Target, a glutathione S-transferase domain protein from Cyanophyceae: MSVQADTTAPQLILHITQRSQWEQARREGIYRGDTLDTEGFIHCSTPAQIVKVANKFFFQHQELIVLWIDSRRVLVEIKYEESEPEEQYPHIYGSLNIDAVIKVIEFARGANGKFEFPPQLVGFT

Starting design, a helical minibinder of 92 residues: MDEYERELRELFRRLSAVLRRIAKRAGQWEALERLREELLEEYRRLLAERPDPKAANREFFRVKLEAVKNFPDITEEEERELRELEEEAARL

Co-folded model of the target and the binder:
């Protein structure tokens, strides 16, 4: 089966979190992340943005995962907003329903300690 | 979610929007990133000290509001917007 049939869903967005946070969300039935209460939304990234975002956290966590989110399944509003000059990022304005997460991958570091583009995302940029 | 929680969540969203607007207008994106990290750390401390998340969130709104009032290059109009949010929160 071609991976492209499963990857042509429009508006794939990504969220980096720790494995333990995702495991807790699966038990609770909903994902909140760290910033929902402090900022009012969950920070997300497009595939083209993911490596830059990951390397802002590159030495603090050892068990990062990437949630693949089908934006069409998200039950709350998604806004694209600037978080740096001339670049907009997807923000989920509420708790994330678990069934919007269609895939989970580990986000490993390379030998130099930096996160590298996940091979699973080739073709989504 | 009860009405108090819903109204407080909306106040947080408005405060975050004001902060982003200030950072964009002033070109202070690095200050925004630093403040977000500091506030997340402060929120974690509040949650550890307060077993009731409602009480933690109420106190955190005040903490965040004060931090935004001290953001670099804030204008008089932006200060006025923050005072209006402060007054709304006080009536909540």
């Amino acid at each position: 089966m071609s991976v492209q049939a499963d990857t042509t869903a429009p508006q794939l967005i990504l969220h980096i979190t720790q494995r333990s946070q995702w495991e807790q969300a699966r038990r609770e039935g909903i994902y909140r992340g760290d910033t929902l209460d402090t900022e009012g939304f969950i920070h997300c990234s497009t595939p083209a943005q993911i490596v830059k975002v990951a390397n802002k956290f590159f030495f603090q966590h050892q068990e990062l995962i990437v949630l693949w989110i089908d934006s069409r399944r998200v039950l709350v509003e998604i806004k694209y907003e600037e978080s740096e000059p001339e670049e907009q990022y997807p923000h989920i304005y509420g708790s994330l329903n678990i069934d919007a997460v269609i895939k989970v991958i580990e986000f490993a570091r390379g030998a130099n300690g930096k996160f590298e583009f996940p091979p699973q995302l080739v073709g989504f940029t | 979610m009860d009405e108090y929680e819903r109204e407080l969540r909306e106040l947080f969203r408005r405060l975050s929007a004001v902060l982003r607007r200030i950072a964009k207008r002033a070109g202070q994106w690095e200050a925004l990133e630093r403040l977000r990290e500091e506030l997340l750390e402060e929120y974690r401390r509040l949650l550890a000290e307060r077993p009731d998340p409602k009480a933690a969130n109420r106190e955190f709104f005040r903490v965040k509001l004060e931090a935004v009032k001290n953001f670099p290059d804030i204008t008089e109009e932006e200060e006025r917007e923050l005072r209006e949010l402060e007054e709304e929160a006080a009536r909540l």

The site is largely acidic. One target stretch runs from D34 through D37, T38 and E39 to H43, and another from E81 to P85, with F57 and Y93 also lining the site. All structures and binding outcomes here are computed predictions, not measurements.

## Variant 1

Problem: What do S16A in helix 1 and W29E in helix 2 do?

Solution: The variant comes out far behind the start in the prediction, with no reliable placement. Binder S16 had hydrogen-bonded to the backbone of target E39, and W29 had rested on target E82 through P85. A glutamate beside that acidic stretch is probably repelled.

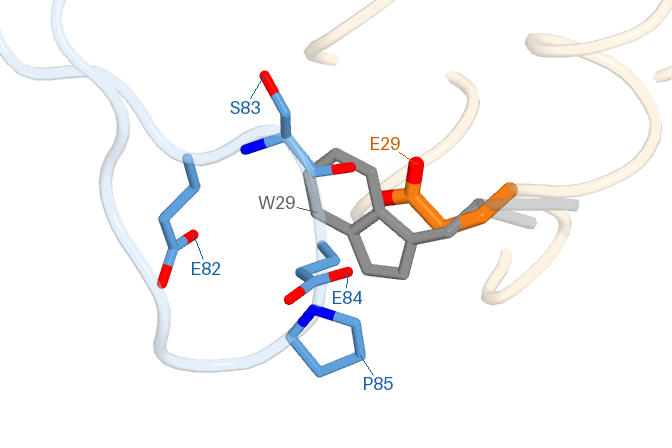
W29E overlaid on the earlier pose, with the old side chain gray, the new one orange and target E82 through P85 blue. Throughout, dashed lines are the polar contacts of just the one model drawn; only those that persist from model to model count as bonds in the text.

## Variant 2

Problem: How do W29I and R36K, both in helix 2, fare?

Solution: A much weaker binder is expected, and its position is uncertain. Isoleucine offers less surface than tryptophan, and lysine may not reproduce the salt bridge from binder R36 to target E39.

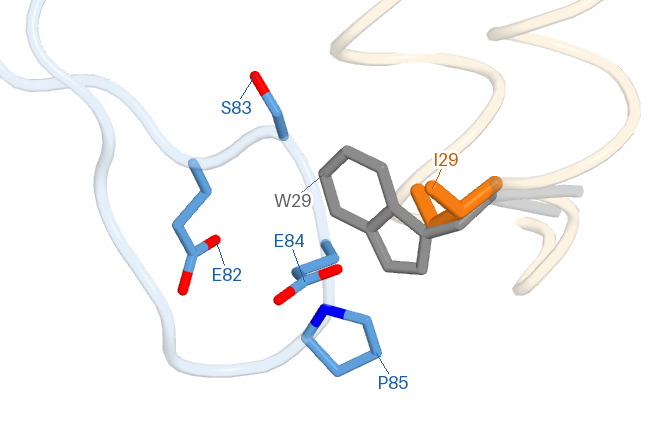
W29I overlaid on the earlier pose, beside target E82 through P85.

## Variant 3

Problem: What follows from K24R in helix 1 and R44E in helix 2?

Solution: The prediction puts this variant far behind. Binder R24 keeps the salt bridge to target E82 but loses lysine's packing there. R44E reverses a charge and removes the salt bridge to target D34.

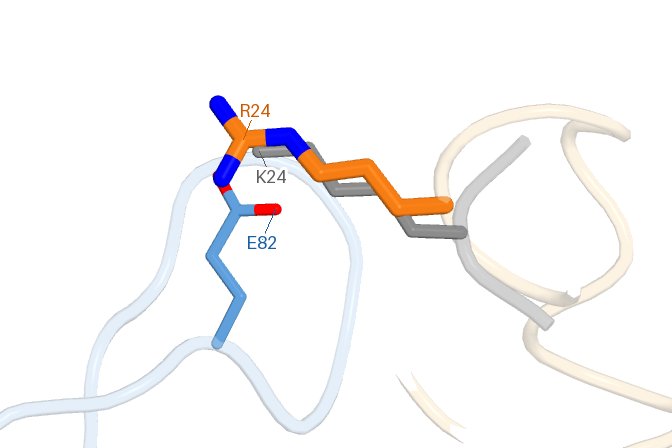
K24R beside target E82.

## Variant 4

Problem: What if K24R is paired with W29I?

Solution: Predicted binding is much weaker, and no dependable pose emerges. Both original side chains touched target E82, so the pair may loosen that edge of the interface.

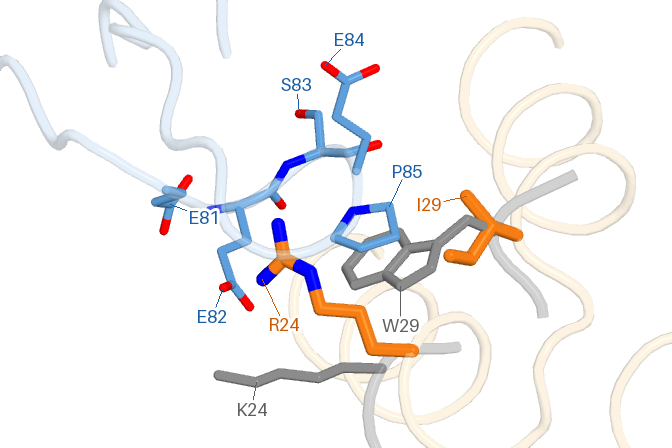
W29I and K24R overlaid on the earlier pose, near target E81 through P85.

## Variant 5

Problem: How do F60H and K64A in helix 3 compare?

Solution: The variant comes out ahead in the prediction and becomes the running best. Histidine keeps the ring contact with target T38, alanine gives up a hydrogen bond to that residue's backbone, and binder F12 gains contact with target E39. These changes do not clearly explain the gain.

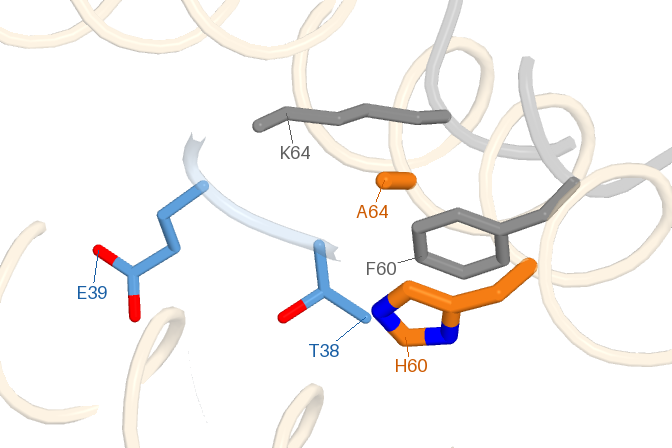
F60H and K64A near target T38 and E39.

## Variant 6

Problem: What happens with F12Q and K24H in helix 1, plus W29K?

Solution: This is expected to be a much weaker binder than the running best, with no settled pose. Binder F12 had lain against target D37, T38 and E39. Two aromatic surfaces and the lysine paired with target E82 go at once, so the cause cannot be singled out.

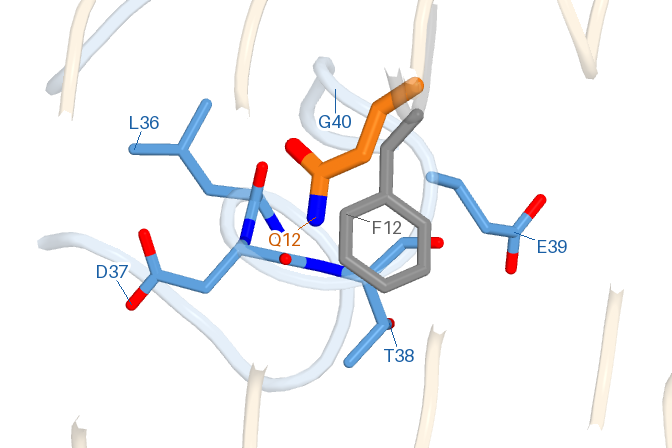
F12Q overlaid on the earlier pose, beside target L36 through G40.

## Variant 7

Problem: What do R9Q, L40M and N57Q, one per helix, do together?

Solution: A stronger binder is expected, and all three replacements join the running best. Binder Q9 loses a salt bridge to target D37 but still touches target L36. Where leucine only grazed target D34, methionine lies against D34 and T35, and the longer binder Q57 hydrogen-bonds to the backbone of target D37. Better reach may outweigh the lost charge pair.

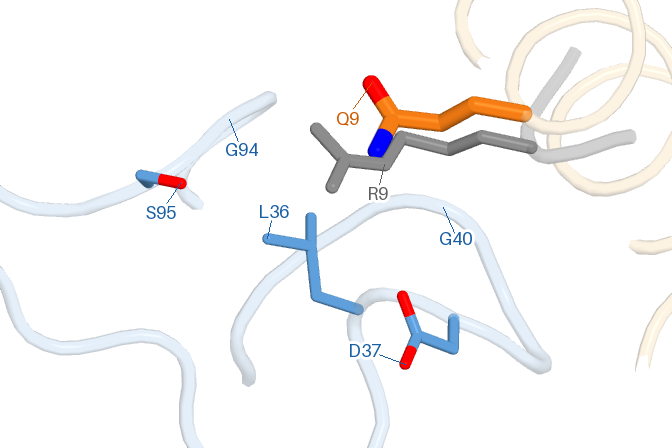
R9Q near target L36, D37 and G40.

## Variant 8

Problem: How does the design respond to W29Y and H60Q?

Solution: It falls far behind in the prediction and cannot be placed reliably. Tyrosine may cover target E82 through P85 less well than tryptophan, while glutamine removes the ring that met target T38.

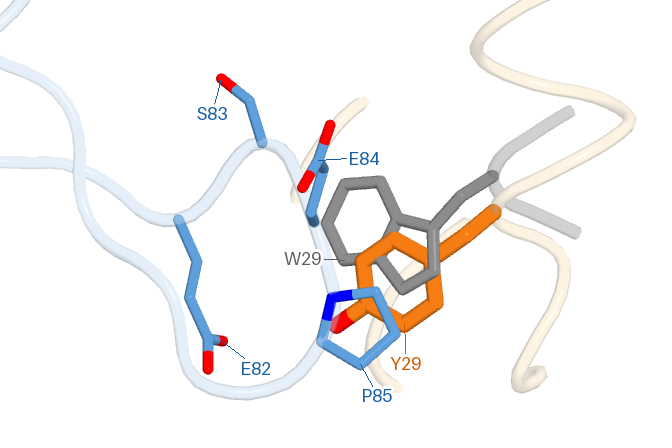
W29Y beside target E82 through P85.

## Variant 9

Problem: What comes of K24Y with Y43R in helix 2?

Solution: Much weaker binding is predicted, with the pose unresolved. Tyrosine cannot replace lysine's salt bridge to target E82. Binder Y43 had leaned on target D37 and T38, where a ring may fit better than a flexible arginine.

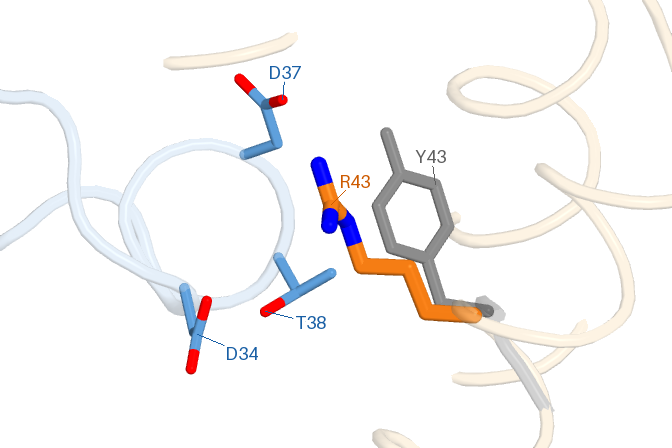
Y43R overlaid on the earlier pose, near target D34, D37 and T38.

## Variant 10

Problem: Where do S16N, E33I in helix 2 and Q57N leave the design?

Solution: It comes out behind in the prediction. Binder N16 hydrogen-bonds to target E39 and touches F41, which binder R20 no longer reaches. Isoleucine keeps contact with target F57, while the salt bridge to target K56 passes to binder E30. Q57N loses the backbone hydrogen bond to target D37, a plausible part of the cost.

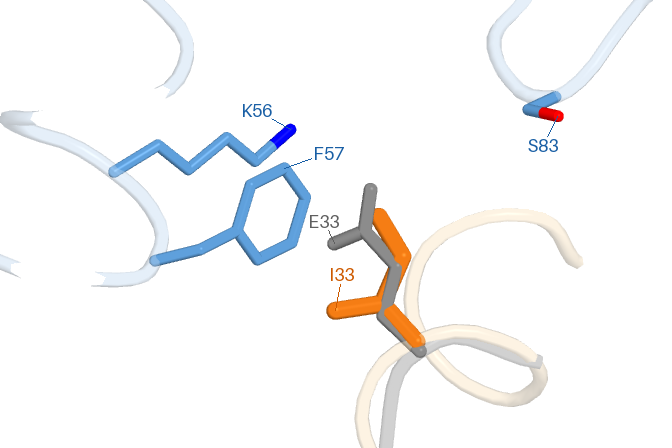
E33I near target K56, F57 and S83.

## Variant 11

Problem: What is the effect of R13S in helix 1 with Y43N?

Solution: The variant is expected to bind much more weakly, and its placement is unclear. Binder R13 had lain against target G40 and Y93, hydrogen-bonding to both backbones. Serine is probably too short for this, and asparagine lacks the ring that covered target D37 and T38.

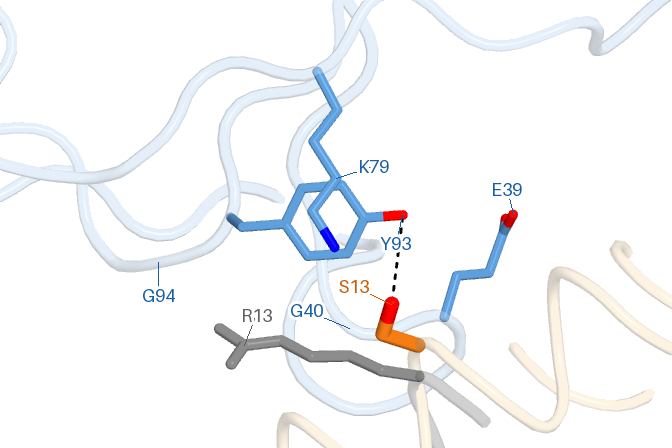
R13S near target E39, G40 and Y93.

## Variant 12

Problem: How do two phenylalanines, W29F and H60F, fare?

Solution: They come out far behind in the prediction, without a trustworthy pose. Binder F60 met target T38 in the starting design, so suspicion falls more on the smaller ring at binder position 29, though that replacement is not isolated.

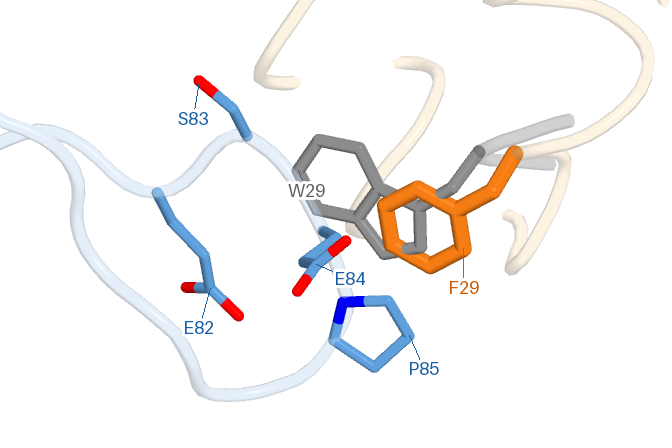
W29F overlaid on the earlier pose, beside target E82 through P85.

## Variant 13

Problem: What do R13E and R20I in helix 1 do?

Solution: A much weaker binder is expected. Binder E13 still touches target G40 and Y93 but loses both backbone hydrogen bonds, and I20 loses the salt bridge to target E81. Binder F12 and R36 also let go of target E39 and H43, respectively. A more negative helix probably suits this acidic site poorly.

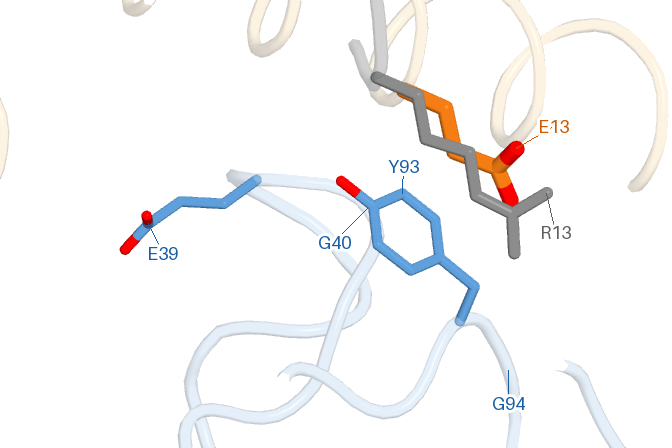
R13E near target E39, G40 and Y93.

## Variant 14

Problem: What if W29F comes with R36L?

Solution: The prediction places the pair far behind and offers no firm pose. Binder R36 had a salt bridge to target E39 and a hydrogen bond to target H43. Leucine's side chain can make neither, and the smaller ring may add to the loss.

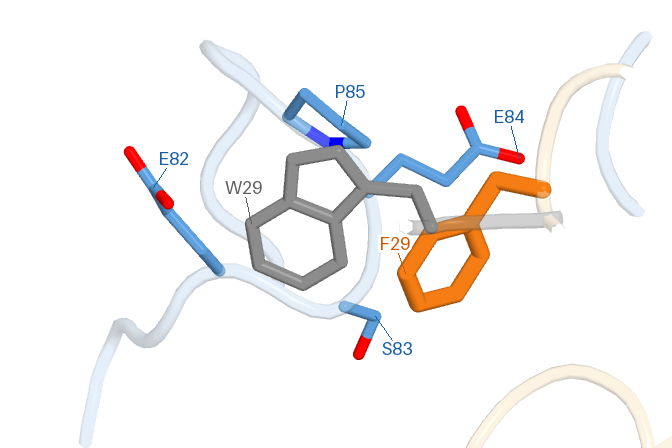
W29F beside target E82 through P85.

## Variant 15

Problem: How do K24I and Y43F compare with the running best?

Solution: Expected binding is much weaker, and the binder's position is in doubt. Isoleucine has no charge to pair with target E82, and phenylalanine removes a hydroxyl near target D37. Either could matter on so polar a surface.

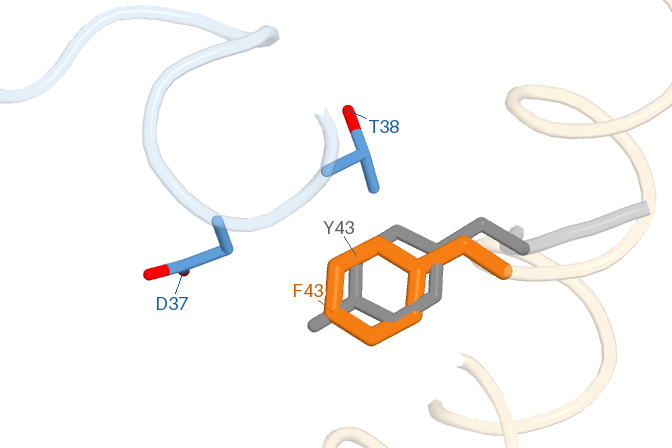
Y43F beside target D37 and T38.

## Variant 16

Problem: What follows from R13Q and E33W?

Solution: The variant comes out ahead in the prediction and becomes the running best. Binder Q13 still rests on target G40 and Y93, keeping the backbone hydrogen bond to G40. Tryptophan gives up the salt bridge to target K56 but spans target H43, F57 and S83, hydrogen-bonding to the S83 backbone. Broader packing and one less acid near target E84 may both help. Elsewhere, binder Y43 gains a hydrogen bond to target D37, while binder F12, R20 and R36 shed some contact.

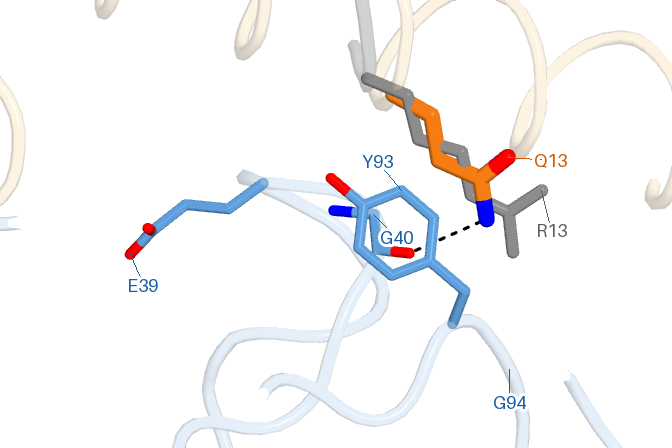
R13Q near target E39, G40 and Y93.

## Variant 17

Problem: What happens with F12D and Y43F?

Solution: This variant lands far behind in the prediction. Binder F43 keeps its packing but loses the hydrogen bond to target D37, and binder Q57 loses its bond there too. Binder D12 sits against target T38 and E39, where like charges probably repel, and binder W33 shifts toward target K56 and E84.

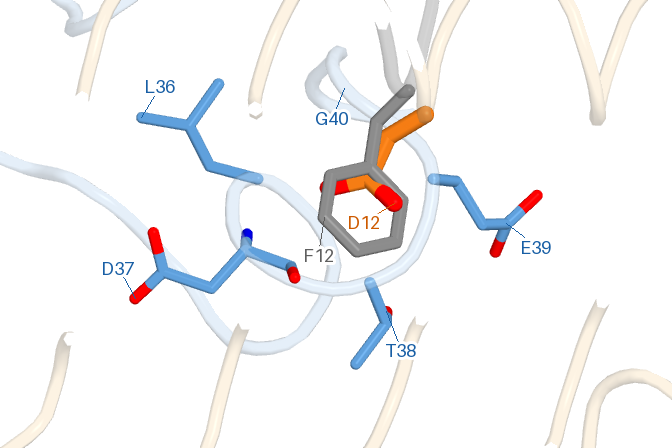
F12D beside target L36 through G40.

## Variant 18

Problem: How do W29D and M40R in helix 2 fare?

Solution: They are expected to give a much weaker binder. Aspartate only brushes target S83 and E84, and arginine keeps target D34 but loses T35 and T38. Binder W33 also leaves target S83, suggesting that the two tryptophans support each other's fit.

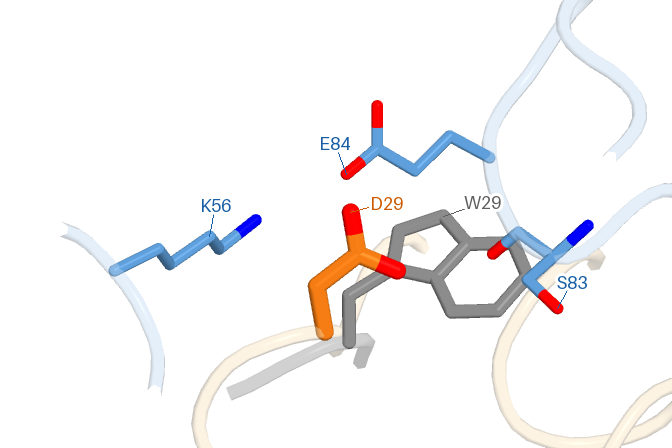
W29D near target K56, S83 and E84, with the old binder overlaid on the new pose.

## The final design

Variant 16 is the overall best, far ahead of the start in the prediction. It carries R9Q, R13Q, E33W, L40M, N57Q, F60H and K64A: MDEYERELQELFQRLSAVLRRIAKRAGQWEALWRLREELMEEYRRLLAERPDPKAAQREHFRVALEAVKNFPDITEEEERELRELEEEAARL

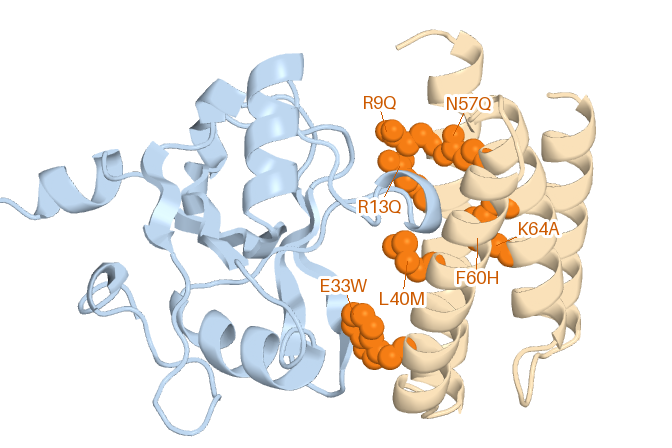
The final complex, with the target pale blue, the binder pale orange and side chains that differ from the start as orange spheres.

## What the target wants

The predictions favor broad rings on binder helix 2: W29 over target E82 through P85, W33 against target H43, F57 and S83, and Y43 with its hydroxyl at target D37. They also favor keeping binder R20, K24 and R36 positive, opposite target E81, E82 and E39.

Neutral polar side chains suit the target backbone, with binder Q13, S16 and Q57 bonding to target G40, E39 and D37. Binder F12, M40 and H60 supply packing around target T38.

Avoid adding acids at binder positions 12, 13, 29 or 44, and be wary even of conservative replacements at K24, W29 and Y43, since every variant altering them falls far behind in the prediction. Replacements always come in groups here, so these preferences for single positions remain inferences.